A helical minibinder against a Paenibacillus collagen triple helix repeat-containing protein

The starting design was a 63-residue minibinder whose two helices lay against a largely β-stranded surface of a Paenibacillus collagen triple helix repeat-containing protein. The structures, and every judgment of whether binding rose, fell or held, came from computation rather than measurement.

Target sequence: MAGPQGPQGLTGPQGPAGPQGPAGVGQIAFRCSDEQQTIAPALVAGGQGGAVSFTDSISNTTAISFPGPTTISINQAGVYHISWEVFPVEGNTVFGLFYDPDAAGPTPPSLVLCSNYGSGSGNQSYQGQVVTTLAAGGILTLNRMDSMGTVILQNGISGGGVTTPTVSASIVIEKIA

Starting design: QNFQQMSRRQRRQIIRTVIQILEQFLRQLIQRKRQVRRGSREDRKLERFIRHVRRVLRRLRRQ

In silico complex, binder last:
Amino acid sequence: MAGPQGPQGLTGPQGPAGPQGPAGVGQIAFRCSDEQQTIAPALVAGGQGGAVSFTDSISNTTAISFPGPTTISINQAGVYHISWEVFPVEGNTVFGLFYDPDAAGPTPPSLVLCSNYGSGSGNQSYQGQVVTTLAAGGILTLNRMDSMGTVILQNGISGGGVTTPTVSASIVIEKIA
Amino acid sequence: QNFQQMSRRQRRQIIRTVIQILEQFLRQLIQRKRQVRRGSREDRKLERFIRHVRRVLRRLRRQ
């Protein structure tokens, strides 16, 4: 026998009363990068700088898809919980989520309110999260927002004569309603 | 609607829902990993994502 099956999820989501086990598969997408990446600064502090790239992806839903290494397509309107993490070499960095609700249309991407977080510490990973409503048909990206110098998202930590690999960034997107 | 603008009760309910979704997904990844050849490309991908899901779960459970 294969090892014990992990506990089967409970039956479907229930209303807002206490915790429920899931009935089916929640709608989730997960991306990470195991590559070092240099992220261009924003032209103006607080604006949309370079986008974070992801090298690997997994999902259980068509509500969220991956047209390219930096882009995440939101294919169903809904309420999303989004969390991300970055591992910069440099201190004093800021990252946030940008959403372009019409993709190639005339609406420019804009910051998802309260999705932007920063750290004064270099060589230390940090994260942000947000719950937001997103319209269908748009493109979500994770972008650098500071306008300062070089930012490298690193894929390892060296010590004791060896390098221990890490991811340089990750993002998790869950459609919760 | 922004997470920080929600009531404490709303935030707790959302986090519980997200944790449940992640726990279900973790079980599915573990089950799938048992079905693929040990050491294959898919096995390494699943192992990586299992670690990431566990990392996210630890973070959310501290909230």
């Amino acid at each position: 026998m294969a090892g014990p099956q992990g506990p089967q999820g409970l039956t479907g989501p229930q209303g807002p009363a206490g915790p429920q086990g899931p009935a089916g598969v929640g709608q989730i997408a997960f991306r990470c990068s195991d590559e070092q990446q240099t992220i261009a600064p924003a032209l103006v502090a607080g604006g949309q700088g370079g986008a974070v790239s992801f090298t690997d992806s997994i999902s259980n839903t068509t509500a969220i898809s991956f047209p390219g290494p930096t882009t995440i397509s939101i294919n169903q309107a809904g309420v999303y919980h989004i969390s991300w993490e970055v591992f910069p070499v440099e201190g004093n960095t800021v990252f946030g989520l940008f959403y372009d609700p019409d993709a190639a249309g005339p609406t420019p991407p804009s910051l998802v309110l309260c999705s932007n977080y920063g750290s004064g510490s270099g060589n230390q990973s940090y994260q942000g999260q947000v719950v937001t409503t997103l319209a269908a048909g748009g493109i979500l990206t994770l972008n650098r927002m500071d306008s300062m110098g070089t930012v490298i998202l690193q894929n390892g930590i060296s010590g004791g004569g060896v390098t221990t690999p890490t991811v340089s960034a990750s993002i998790v997107i869950e459609k919760i309603a | 609607q922004n997470f920080q603008q929600m009531s404490r009760r709303q935030r707790r309910q959302i986090i519980r829902t997200v944790i449940q979704i992640l726990e279900q997904f973790l079980r599915q990844l573990i089950q799938r990993k048992r079905q693929v050849r040990r050491g294959s490309r898919e096995d390494r991908k699943l192992e990586r994502f299992i670690r990431h899901v566990r990392r996210v779960l630890r973070r959310l459970r501290r909230q």

On the binder's first helix, Ile14, Val18, Ile21, Leu22, Phe25 and Leu29 covered a stretch of target that included Ile176, His81, Ile28 and Ile58. On the second, Phe49, His52, Val53 and Val56 gathered around target Phe30. Salt bridges flanked this group, from binder Lys45 and Arg48 to target Asp56 and from binder Arg55 and Arg59 to target Glu85. The binder's N-terminal loop rested near target Cys114 and Val131. Each step mutated the best design so far and was compared with it.

The first step, Asn2Ile, was predicted to impair binding. Asn2, in the binder's N-terminal loop, had packed against target Cys114, and with isoleucine the model found no reliable placement for the binder. That small contact does little to explain the loss.

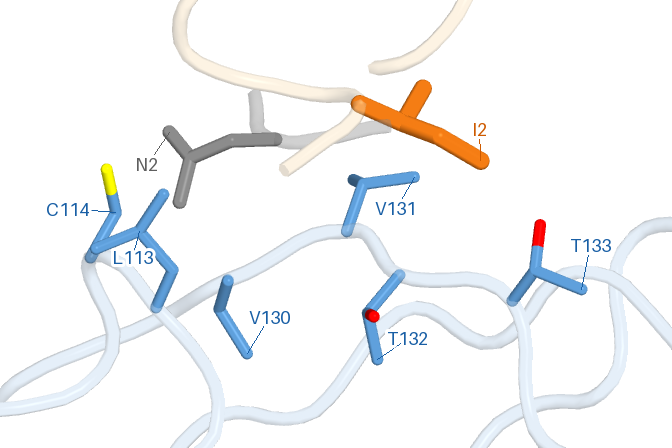
Asn2Ile near target Leu113, Cys114 and Val131, with the old side chain gray, the new one orange and target residues blue. Only one of the repeated predictions is pictured each time, with dashes for its possible hydrogen bonds; the text counts only contacts that most of the models share.

Gln24Glu, on the first helix, left predicted binding about the same and was not kept. Glutamate still lay against target Val25 but, lacking glutamine's amide donor, lost the hydrogen bond to the backbone of target Gly24. Binder Gln4 meanwhile picked up target Cys114. The hydrogen bond appeared dispensable.

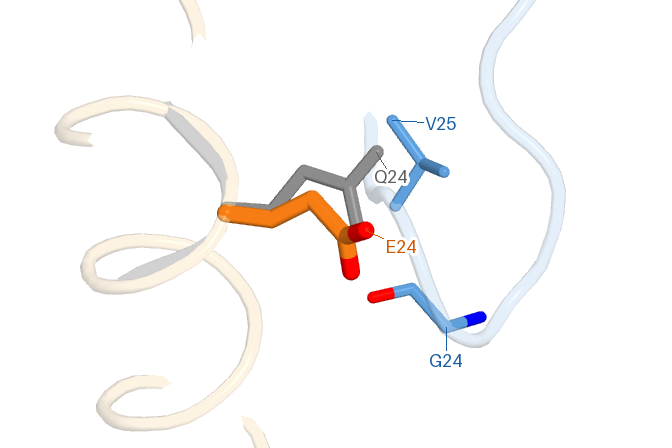
Gln24Glu beside target Gly24 and Val25, with the old binder laid onto the new pose.

With Gln1Tyr and Gln31Arg together, the modelled interaction got weaker. The terminal Gln1 had only grazed target Val131 and Thr132, and Gln31 on the first helix had no lasting contact. The variant could not be placed with confidence, for no reason evident in those contacts.

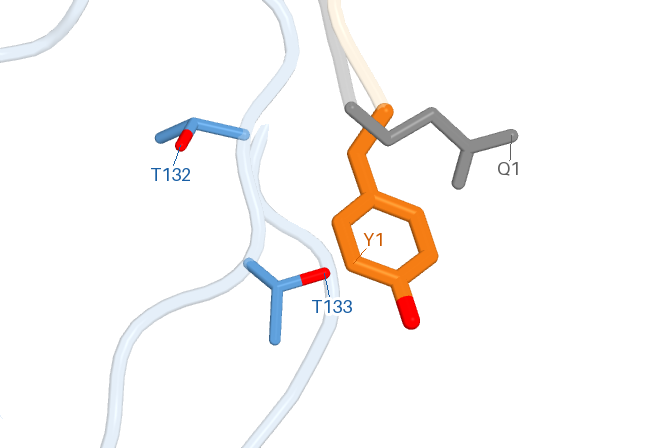
Gln1Tyr near target Thr132 and Thr133.

The combination of Gln13Thr, Phe49His and Arg59Asn was strongly disfavored by the calculation. Gln13 had made no regular contact, but Phe49 had spanned target Phe30 to Cys32 and Asp56 to Ile58, while Arg59 had paired with target Glu85 and leaned on Gln127. No dependable pose remained. A more polar ring in a hydrophobic site and a lost charge were both plausible causes.

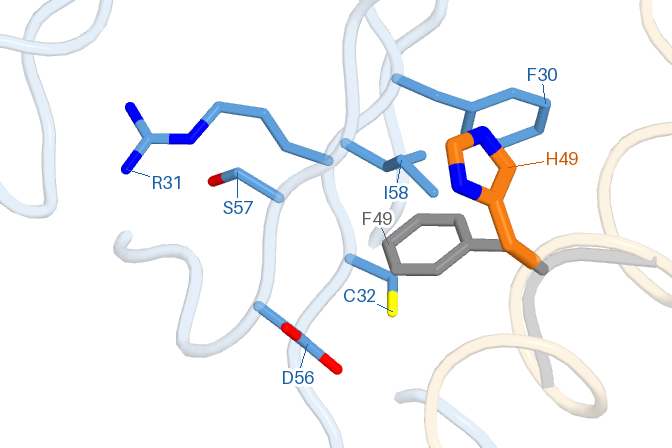
Phe49His near target Phe30, Asp56 and Ile58, with the variant laid onto the earlier design's pose.

Gln31Arg paired with Val53Leu made no clear difference to predicted binding, so the starting design stayed. Arg31 remained clear of the target, and Leu53 on the second helix packed on target Phe30 as valine had. The tolerance of Arg31 here suggested that Tyr1 had been the earlier liability.

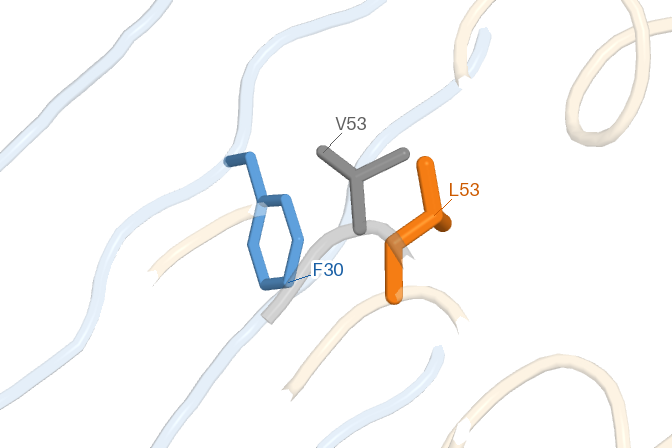
Val53Leu beside target Phe30.

The modelled interface deteriorated sharply with Ile14Asn and Val56Phe. Binder Ile14 had rested on target Val131 and Ile176, and Val56 on target Phe30. Asparagine may have spoiled a hydrophobic contact, or phenylalanine may have crowded the target's ring, but without a credible pose the two could not be separated.

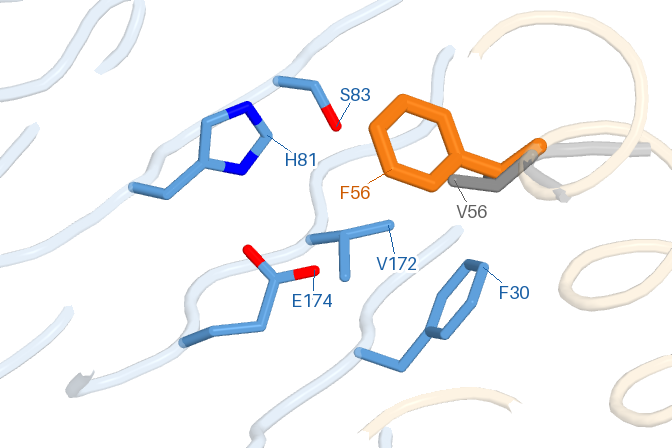
Val56Phe near target Phe30, His81 and Val172, with the variant laid onto the earlier design's pose.

Arg27Ala, Phe49Leu and Arg55Met made the design much less likely to bind, by the model, which gave no firm placement. Arg27 had had no stable target partner. Leucine replaced the broadly packed ring at position 49, and methionine removed the charge that had paired with target Glu85. Either could have mattered, so this did not show that position 49 needed a ring.

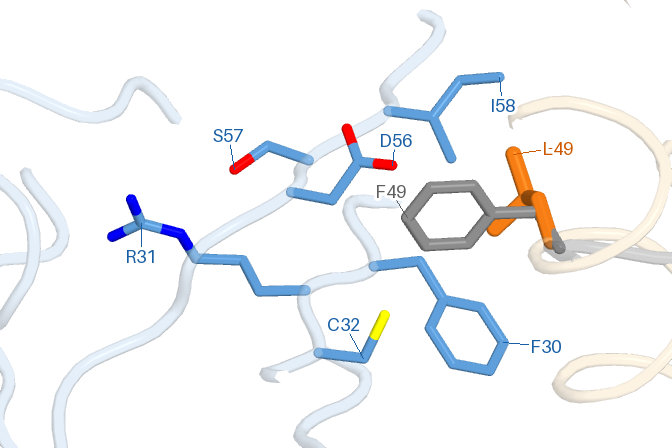
Phe49Leu near target Phe30, Cys32 and Ile58, with the variant laid onto the earlier design's pose.

Arg48Gln alone was predicted to impair binding severely. This second-helix arginine had formed a salt bridge with target Asp56, and the glutamine variant had no convincing pose. Glutamine is polar but shorter and neutral, so the result pointed to a need for a long, positive side chain here.

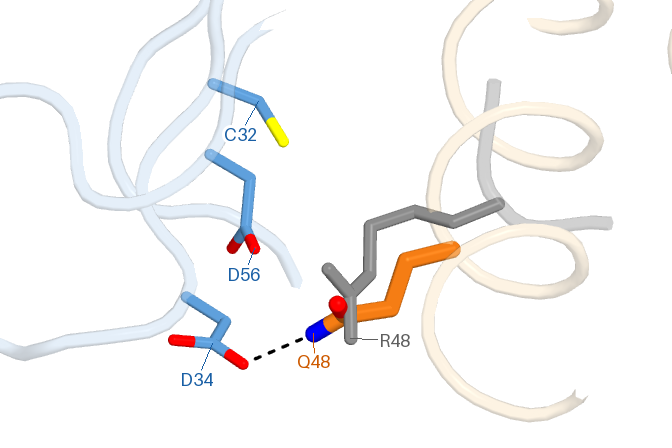
Arg48Gln near target Cys32, Asp34 and Asp56.

Val18Gln, Gln24Arg and Gln63Arg together gave a far weaker modelled interaction, and the binder's position became uncertain. Val18 had packed on target His81, Gln24 had met target Gly24 and Val25, and the C-terminal Gln63 had brushed target Gln129. A longer, polar residue against His81 was a reasonable suspect, though either new arginine could have contributed.

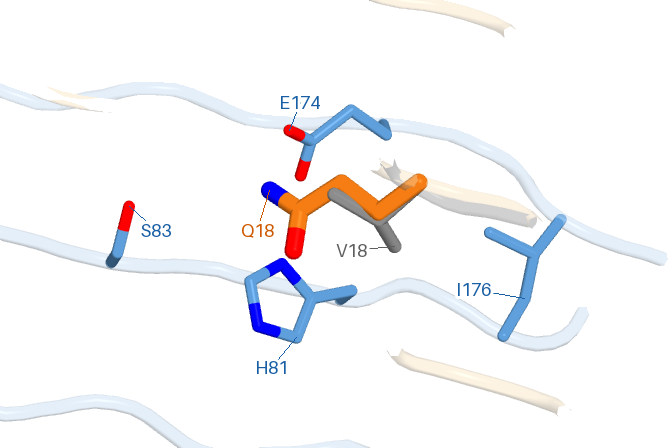
Val18Gln near target His81, Glu174 and Ile176, with the variant laid onto the earlier design's pose.

The calculation also disfavored Gln63Lys, though less heavily. The glutamine had made only glancing contact with target Gln129, yet lysine left the pose unresolved. Added positive charge at this end may have been unwelcome, but the contacts did not show why.

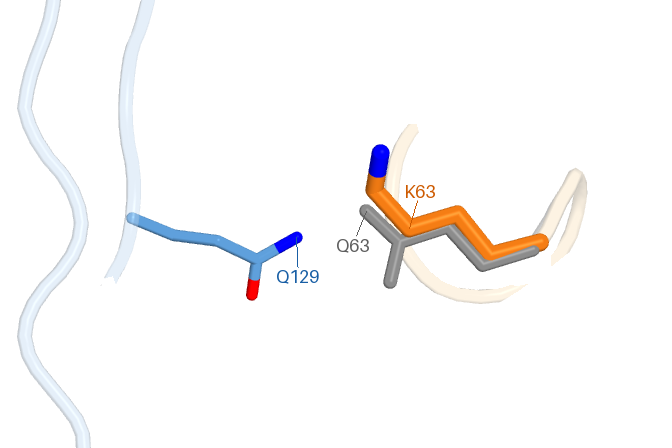
Gln63Lys near target Gln129, with the variant laid onto the earlier design's pose.

Ile21Ser was predicted to improve binding and became the best design so far. On the first helix, isoleucine had packed against target Gly26, Ile28 and Glu174. Serine gave up that packing and hydrogen-bonded to Glu174, while binder Gln4 gained contact with target Cys114. A hydroxyl probably suited the carboxylate better than a hydrocarbon, which could cover the charge without satisfying it.

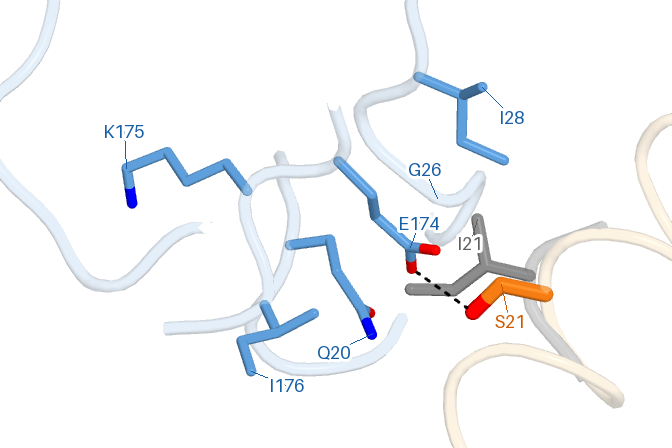
Ile21Ser beside target Gly26, Ile28 and Glu174.

Adding Leu29Phe and Phe49Tyr made the modelled interface much worse, and the pair was dropped. Both original residues had packed on target Ile58, one from each helix, and both replacements were larger. Crowding, or a tyrosine hydroxyl without a partner, might explain why no trustworthy pose emerged.

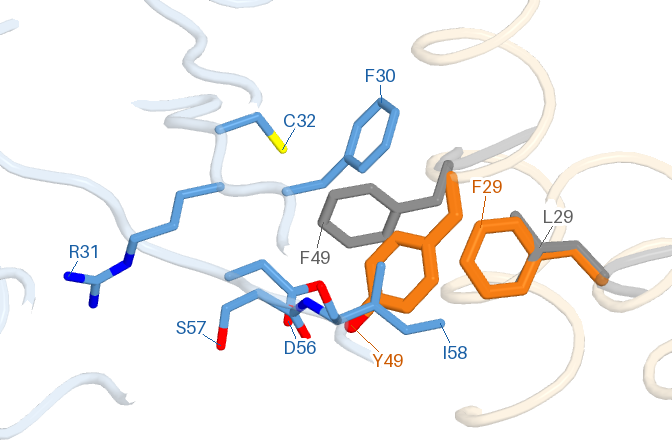
Phe49Tyr and Leu29Phe near target Phe30 and Ile58, with the variant laid onto the earlier design's pose.

His52Ala with Val53Leu made the modelled interaction much stronger, and both were carried forward. His52 had packed on target Phe30 and Ser170, whereas alanine touched only Phe30, and Leu53 kept valine's contact with that ring. In the binder's loop, Asn2 lost its hold on target Leu113 and Cys114, and Phe3 left target Val130. Since Val53Leu had been neutral in an earlier pairing, removing the bulky, polar histidine was the likelier cause, perhaps by letting the helix seat better. Ala52 was never tested alone, however.

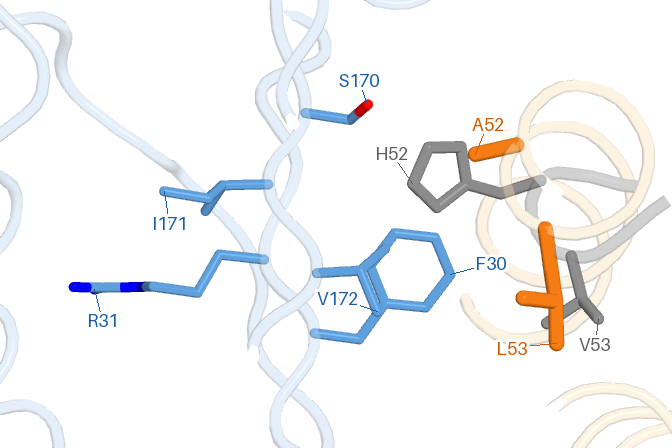
His52Ala and Val53Leu near target Phe30, Ser170 and Val172.

By the model, Asn2Val, Arg48His and Leu60Asn made binding far less likely, and no secure pose was found. Binder Asn2 and Leu60 had scarcely reached the target, but Arg48 by then formed salt bridges with both target Asp34 and Asp56. Histidine is shorter and mostly uncharged, so the result agreed with Arg48Gln, although the other mutations may have shared in it.

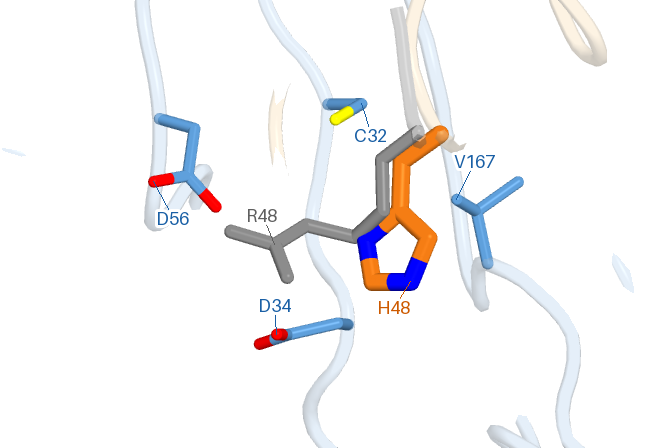
Arg48His near target Asp34 and Asp56.

Asn2Ile, tried again on this design, left predicted binding essentially unchanged and was not adopted. Asparagine had skimmed target Leu113, Val131 and Thr132, and isoleucine just as lightly touched target Val79 and Thr133. The earlier penalty may have vanished because the design no longer leaned on position 2.

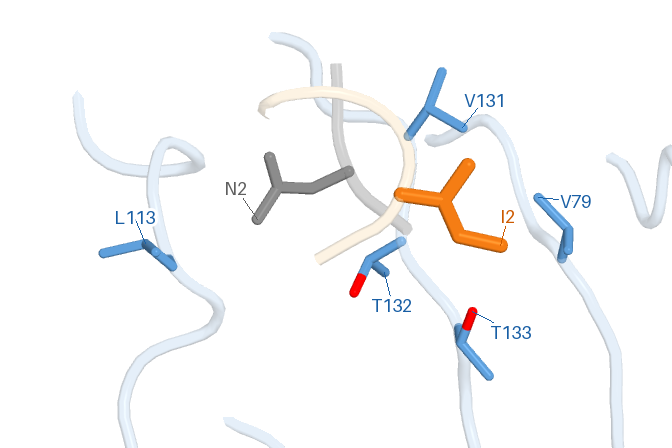
Asn2Ile near target Val79, Leu113 and Thr133.

Thr17Ser, Gln24Ala and Phe49Ile were together favored by the calculation and gave a new best design so far. Position 17 stayed free of steady contact, and Ala24 kept target Val25 while giving up Gly24. Ile49 retained target Phe30, Asp56 and Ile58 but released Arg31, Cys32 and Ser57. Elsewhere, binder Ala52 reached target Cys32, Leu22 reached Val172, and Phe3 regained Val130. Smaller side chains may have let the helices settle closer, though no one mutation could be credited. Isoleucine's showing did not establish that it beat leucine, which had been tried on a different design and alongside the loss of Arg55.

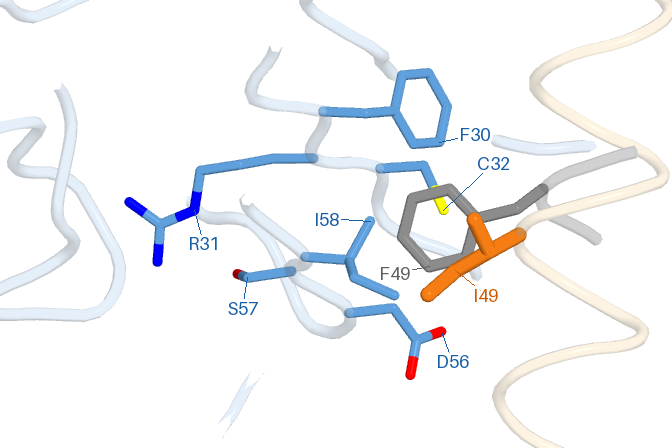
Phe49Ile beside target Phe30, Asp56 and Ile58.

With Lys45Arg, the modelled interaction held about steady, and lysine stayed. Both side chains hydrogen-bonded from the second helix to the backbone of target Ser57, so either long, positive donor seemed adequate.

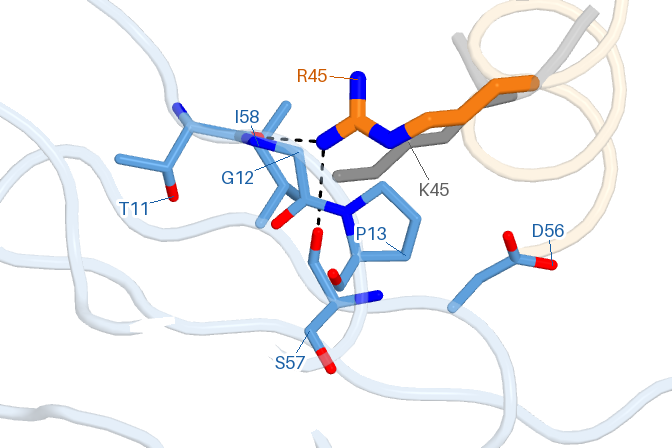
Lys45Arg near target Asp56, Ser57 and Ile58.

The best design overall carried Thr17Ser, Ile21Ser, Gln24Ala, Phe49Ile, His52Ala and Val53Leu. It had a confidently modelled interface and was predicted to bind far better than the start.

Final design: QNFQQMSRRQRRQIIRSVIQSLEAFLRQLIQRKRQVRRGSREDRKLERIIRALRRVLRRLRRQ

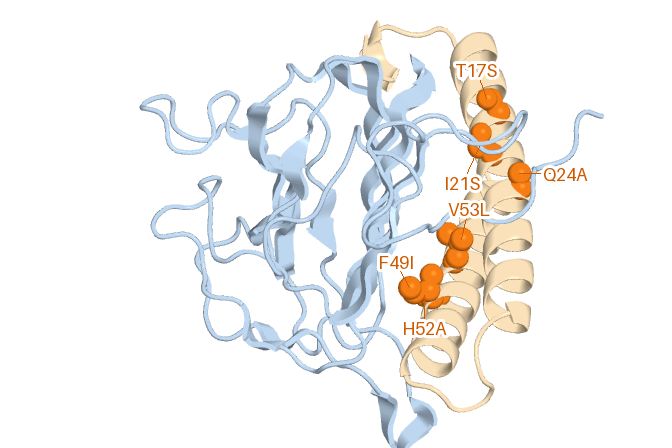
The whole final complex, with the target pale blue, the binder pale orange and side chains that differ from the start as orange spheres.

On this target, the predictions favored compact hydrophobic side chains around Phe30, supplied by binder Ile49, Ala52 and Leu53. The first helix kept nonpolar cover throughout, with Ile14 on target Ile176, Val18 on His81, Leu22 on Ile28 and Val172, and Phe25 on Ile28 and Ile58, while the loop's Phe3 lay on target Val130 and Val131. Facing target Glu174, a small hydrogen-bonding residue at position 21 was preferred to isoleucine.

The predictions also favored positive charge opposite the target's acids, most clearly Arg48 against Asp34 and Asp56. Arg55 and Arg59 against Glu85 looked worth keeping, though they were only changed in combinations, and position 45 accepted lysine or arginine. The calculations argued against neutralizing Arg48, against lysine at position 63 and, less certainly, against larger rings at 29, 49 or 56 and polar residues at 14, 18 or 49.